How does a small protein take hold of the edge of a β-sheet? The site on serine-threonine kinase receptor-associated protein offers backbone groups that need hydrogen-bond partners, set among greasy and charged side chains, and a binder has to accommodate them together. Because the structures are modeled rather than measured, read every binding effect here as a prediction.

The target: MTVPDSKVTSLIWGTLDHTIITGHEDGAITQWDLRTGKSIETVKDHQGSINDMQKNRQGTMFVTASKDKTSKLFDVDDLSVHKVYVTERPVNSASLSPVYDHVVLGGGQDAMDVTTTAAQAGKFDARFFHVIFEEEFARVKGHFGPINSLAFHPDGESFSTGGEDGFIRVQSFDPSYKEFRFDY

The starting 72-residue minibinder: GLAIEVDLDGNFKIFPDEDAPVVDDDGGDDDDNPFVKSTIELLLIADDDSEERKKLSKIAVKLWAEIVEALN

Here is the predicted structure of the unmutated complex.
Amino acid sequence: MTVPDSKVTSLIWGTLDHTIITGHEDGAITQWDLRTGKSIETVKDHQGSINDMQKNRQGTMFVTASKDKTSKLFDVDDLSVHKVYVTERPVNSASLSPVYDHVVLGGGQDAMDVTTTAAQAGKFDARFFHVIFEEEFARVKGHFGPINSLAFHPDGESFSTGGEDGFIRVQSFDPSYKEFRFDY
Amino acid sequence: GLAIEVDLDGNFKIFPDEDAPVVDDDGGDDDDNPFVKSTIELLLIADDDSEERKKLSKIAVKLWAEIVEALN
Repeated sequence: MTVPDSKVTSLIWGTLDHTIITGHEDGAITQWDLRTGKSIETVKDHQGSINDMQKNRQGTMFVTASKDKTSKLFDVDDLSVHKVYVTERPVNSASLSPVYDHVVLGGGQDAMDVTTTAAQAGKFDARFFHVIFEEEFARVKGHFGPINSLAFHPDGESFSTGGEDGFIRVQSFDPSYKEFRFDY
Repeated sequence: GLAIEVDLDGNFKIFPDEDAPVVDDDGGDDDDNPFVKSTIELLLIADDDSEERKKLSKIAVKLWAEIVEALN
């Protein structure tokens, strides 16, 4: 296997049991054939480190979280970009609901890059976007530092966040989440 | 309050810890948060090393989602 030019920062399984997909510090995403040890395709749609990648339930798509302040929805098979979710801060983690067309993003400034503490209100919320419309519709607060990881529960009834504040939060959804509809 | 300890193999233990914040039903109802019925907050037991904490937090987040199912 050829050593990649940029450091691997995230990894998921690709199609079936013979490919993997790596995310890199320079924003590249590379698909690899494990049987040959060679790369199949590389794309560079991101302009910063790929901090996380998580697949949808069907394993056909994945979302990214990038230091370039975006999350993108990619096709697992050909690495094409279908959707872009834009924020104002680096994204450390992103997860797709197994039930609804929802994606949750978490992030914030790296603790090493923080120069003031007075302007941190709202910087560390978990941010919910509609997958198709690419529009944020909710924020869930509770962390006092950057969110470094998050995930939907496999049944879609809760999600968990882990922050640099040292806490794990598990938050269960109420019925209004199930009833939410975008009015366009 | 409650704390969680997790290792790199995905083994975990949840236990009472006097230094962990108490899960407050008033705060757990999250009156300020949309769509959220309740919150469980756990102190992650880890060294102060930020890289180790990030690794363990990532593991715990995905394991806790499964464990919430089992605890209910």

Binder residues 37 to 44 form a strand that pairs with the target's backbone from G166 to S172. The preceding loop reaches toward target F137 through K141, and a helix lies across target N148 through H153. This is our working design, and each variant builds on it until a better one takes over.

Should the variant carrying I4→L and S57→A be considered a downgrade? No, it is predicted to be essentially a lateral move, and we keep neither mutation. Strand residue 4 only grazes target I168 in either form. In the helix, alanine lacks the hydroxyl that bonded to target N148, but binder W64 gains a hydrogen bond to target H153, which may compensate.

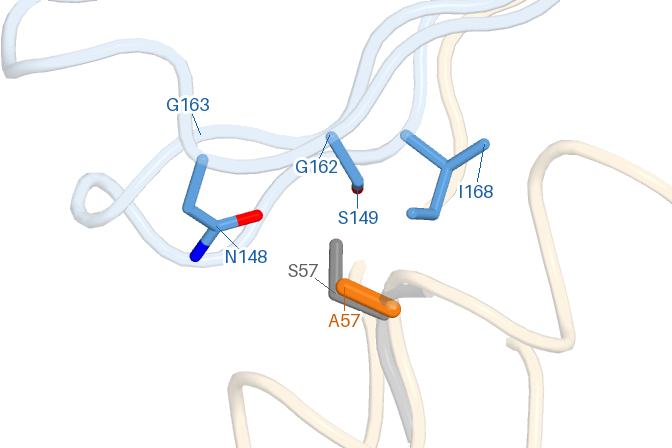
S57→A beside target N148, S149 and I168, with the old side chain gray, the new one orange and target residues blue. Each close-up shows one of several predicted models, with close polar atoms joined by dashes; the text goes by what most predictions agree on, which may be fewer bonds.

Is the interaction likely to be reinforced by S38→M, A60→R and E66→N? No, it is predicted to be undermined, and the variant cannot be placed reliably. Binder S38 paired with the backbone of target S172, A60 sat against target I168, and E66 had no lasting partner. Arginine may be too bulky at helix position 60, though we cannot separate the three mutations.

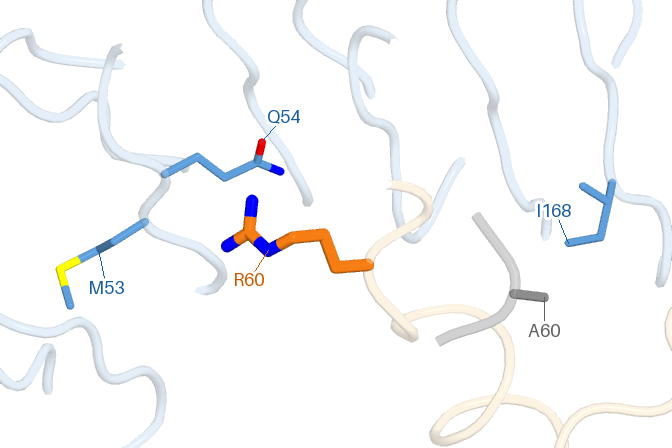
A60→R, superimposed on the working design's pose, near target M53, Q54 and I168.

How do L44→S and V68→F change affinity? They are predicted to lower it, leaving no dependable binding arrangement. L44 ended the strand pairing at target G166, while helix residue V68 brushed target V170. Serine can make the same backbone bond, so altered side-chain packing at either position is a plausible cause.

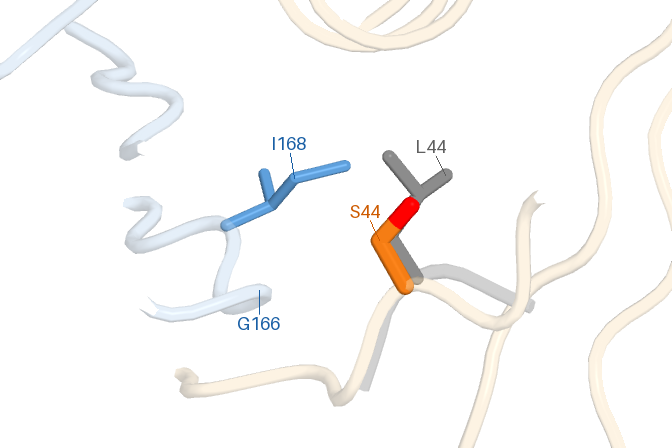
L44→S with target G166 and I168.

What happens to affinity when L43→K enters the binder's strand? Predicted affinity holds steady, and leucine stays. Lysine rests against target F167 as leucine did, presumably using the hydrocarbon stretch beneath its charged tip.

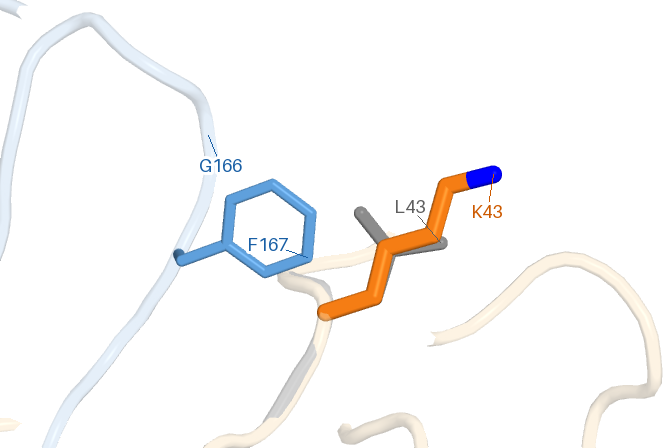
L43→K beside target G166 and F167.

Would F35→L, I40→M and L44→W together be a downgrade? Yes, a large one by prediction, with no trustworthy pose. Loop residue F35 nestled among target F137, A138, S176, Y177 and F180, while I40 and L44 made backbone bonds to target V170 and G166. Disturbing the loop and strand at once may be too much, but no single mutation can be blamed.

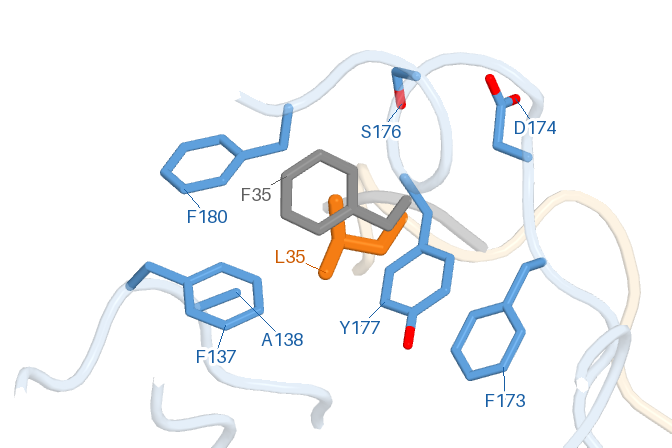
F35→L among target F137, A138, Y177 and F180.

Are D32→E and K54→N likely to reinforce the interaction? No, it is expected to stay as it is, and so does the working design. Loop residue 32 loosens its contact with target K141. Helix residue 54 exchanges a salt bridge to target E164 for a hydrogen bond to target N148, perhaps a fair trade of polar partners.

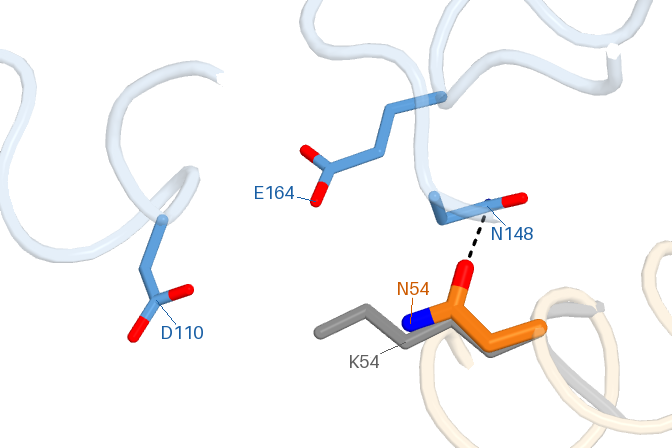
K54→N with target D110, N148 and E164.

How does affinity respond to L43→G and E66→Y? It is predicted to be unchanged, so neither is adopted. Glycine gives up most of the contact with target F167, and helix residue 66 still finds no regular partner. Leucine's packing at 43 therefore seems dispensable.

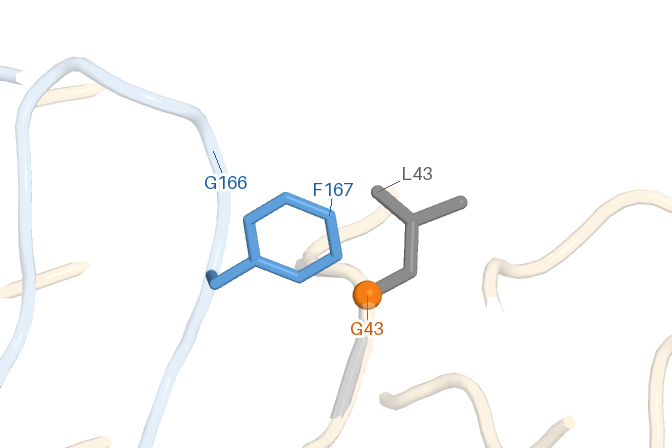
L43→G next to target G166 and F167.

What happens when we introduce F35→I, E41→D and R53→Y? Computed affinity holds steady, and the working design stands. Isoleucine keeps the backbone bond to target D174 and finds a shifted hydrophobic patch that includes target F128, V140 and F173. Aspartate preserves the salt bridge to target R169 but leaves target F167. On the helix, tyrosine adds hydrogen bonds to the backbone of target G163, G166 and F167, so gains and losses may cancel.

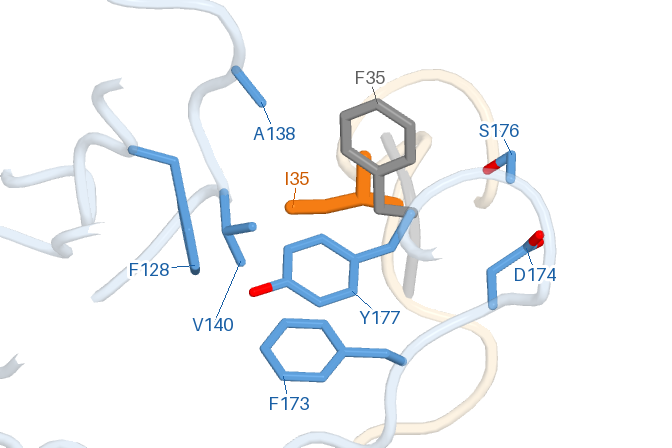
F35→I among target F128, A138, V140, F173 and Y177.

Should we count N33→H as a downgrade? No, the prediction is a sideways step, and asparagine remains. Histidine still lies against target K141 but loses the hydrogen bond to its backbone and the contact with target V140, suggesting that these loop interactions contribute little.

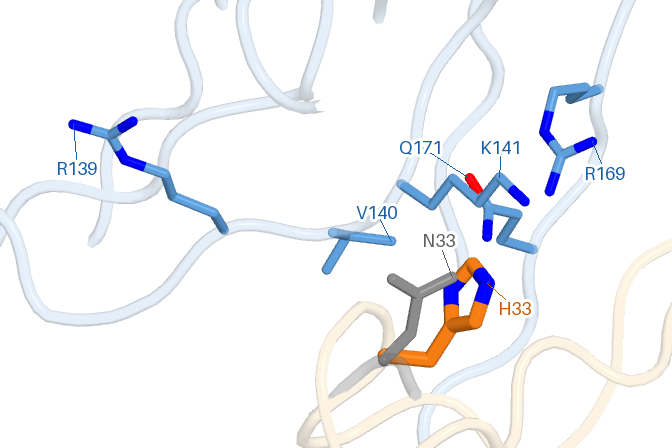
N33→H near target R139, V140 and K141.

Is binding likely to be reinforced by P21→M and V61→F? No, it is expected to weaken. Loop residue 21 loses touch with target F167. Valine fitted against target S149, L150, A151, S160 and T161; phenylalanine shifts toward target G162 and I168, while its helix neighbors S57, K58 and A60 lose contacts. The larger ring may prop the helix away, although the loop mutation could also matter.

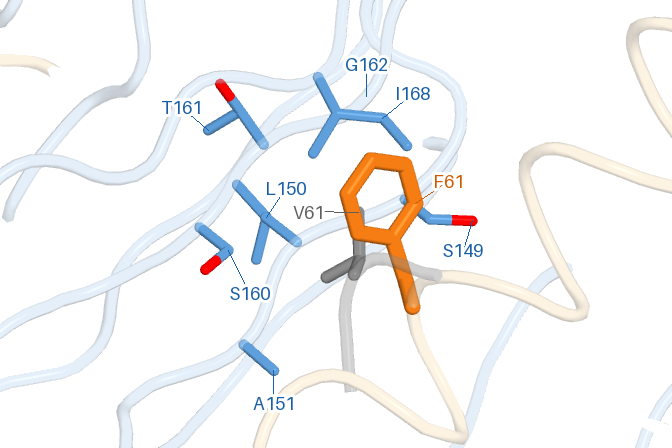
V61→F with target S149, S160, T161, G162 and I168.

How do L43→F and W64→A change affinity? They are predicted to raise it, and both enter the working design. Phenylalanine covers target G166 as well as F167, and binder V23 now meets F167 too. Alanine surrenders tryptophan's packing against target V170 and only skims target H153 and S160. An aromatic partner for F167 may help, as may a less crowded helix, but neither is tested alone.

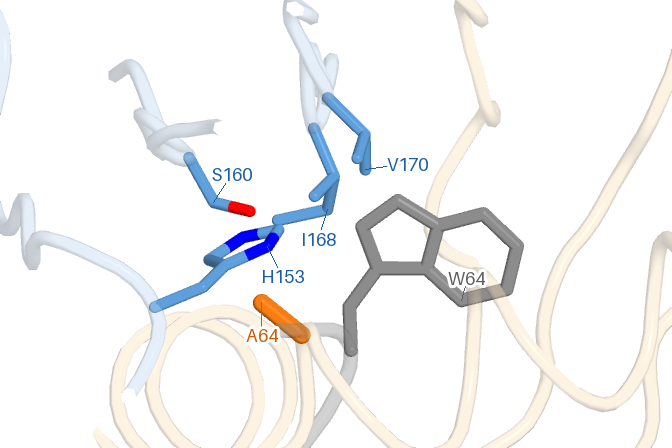
W64→A beside target H153, S160, I168 and V170.

What happens to affinity when A65→P is introduced into the helix? Predicted affinity rises, and we carry the proline forward. In the working design, alanine made only glancing contact with target H153 and P154. Proline settles against H153, while binder A64 reaches target V170 and binder E41 regains target F167. Proline often disrupts helices, but here its ring may improve the local fit.

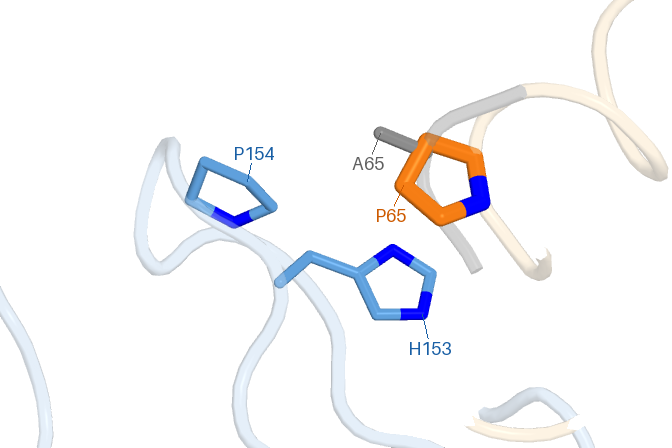
A65→P with target H153 and P154.

Is the F35→Q variant a downgrade from this working design? No, it is modeled as about equal, and phenylalanine stays. Glutamine retains target A138, Y177 and the backbone bond to D174, but lets go of target F137, S176 and F180. The contacts do not explain why that costs so little.

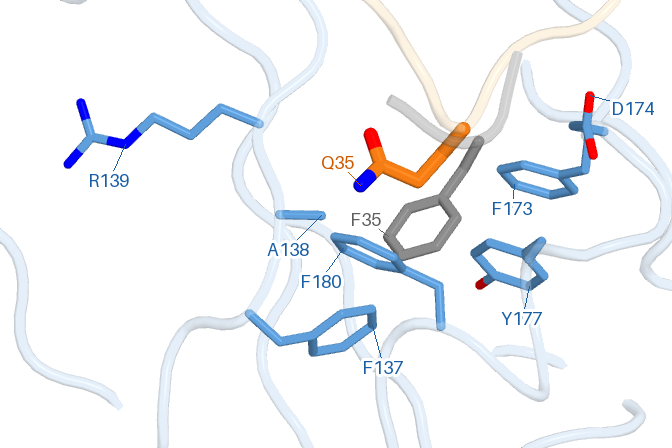
F35→Q among target F137, A138, D174, Y177 and F180.

Are E18→P, E41→A and F43→K likely to strengthen the interaction? No, they are predicted to undermine it. Loop residue 18 has no stable target contact in either form. Alanine removes the salt bridge to target R169, and lysine keeps target F167 but loses G166. Lysine was tolerated at 43 before, which casts suspicion on the missing acid, although this time it replaces phenylalanine.

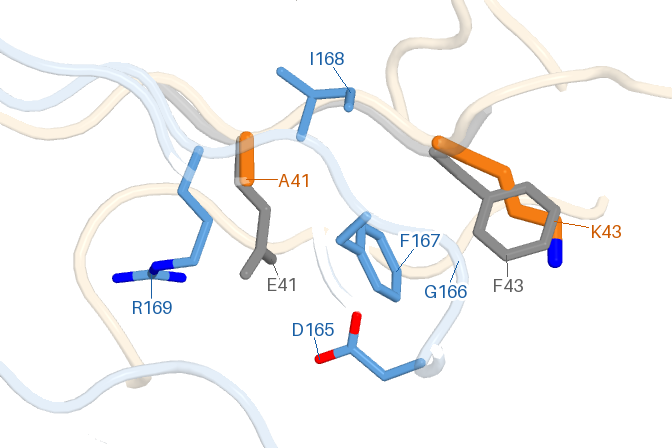
E41→A and F43→K near target G166, F167 and R169.

How do D9→N, D31→E and L42→F change affinity? They raise the computed affinity, and all three join the working design. Neither loop position holds a target contact before or after, and strand residue 42 keeps its backbone bond to target I168. Binder V68 now rests on target V170, while A64 loses target H153 and V170. Phenylalanine might adjust how the helix sits, but the contacts give no clear reason for the gain.

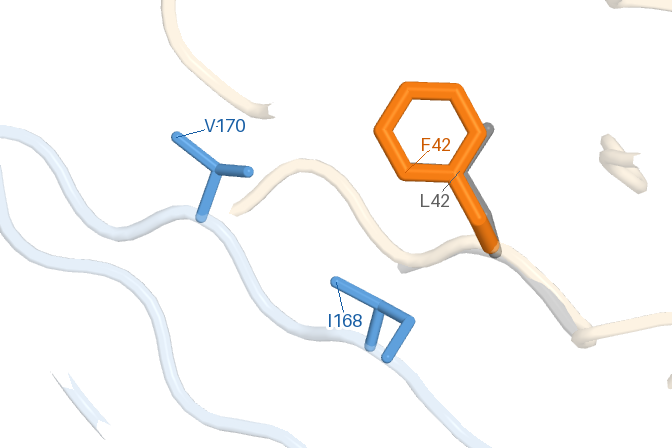
L42→F beside target I168 and V170.

What becomes of affinity with F43→W and K54→Y? It is predicted to fall sharply, and no reliable complex emerges. F43 lay against target G166 and F167, and K54 formed a salt bridge with target E164. Losing that bridge was tolerated with asparagine, so added bulk at one or both positions seems the likelier trouble.

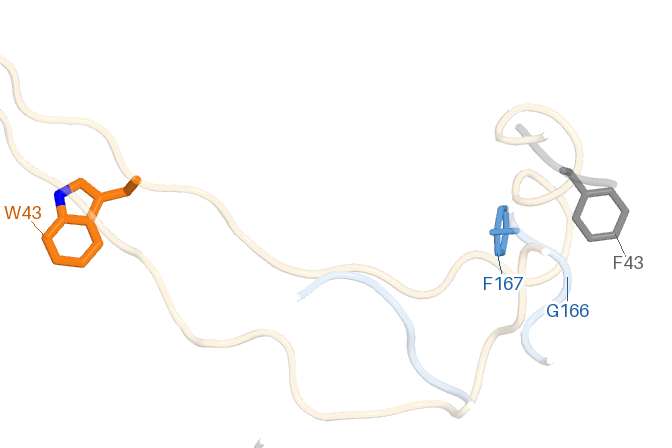
F43→W, superimposed on the working design's pose, with target G166 and F167.

The best design overall carries D9→N, D31→E, L42→F, L43→F, W64→A and A65→P. It is predicted to bind far better than the start, with a confidently modeled interface.

Its sequence: GLAIEVDLNGNFKIFPDEDAPVVDDDGGDDEDNPFVKSTIEFFLIADDDSEERKKLSKIAVKLAPEIVEALN

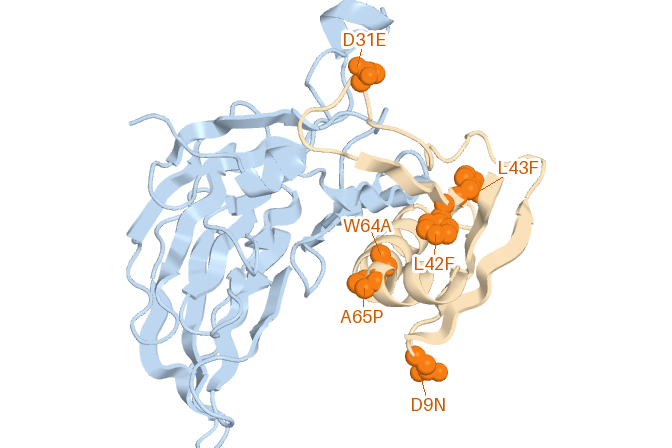
The final complex, with the target pale blue, the binder pale orange and side chains that differ from the start as orange spheres.

So what does this target want? The predictions favor a binder strand at 37 to 44 paired with the target's backbone, with an acid at 41 facing target R169, phenylalanines at 42 and 43, and I40 and L44 retained. Along the helix they favor compact side chains: A60 against target I168, V61 against target S149 and S160, alanine at 64, P65 against target H153 and V68 against target V170. Only the proline's benefit is shown in isolation.

The loop is more forgiving, as binder position 35 accepts phenylalanine, isoleucine or glutamine while keeping its backbone bond to target D174. What to avoid is less certain, since every predicted loss involves several mutations. The main suspects are removing the acid at 41, replacing L44, placing tryptophan at 43, and adding bulk at helix positions 54, 60, 61 or 68.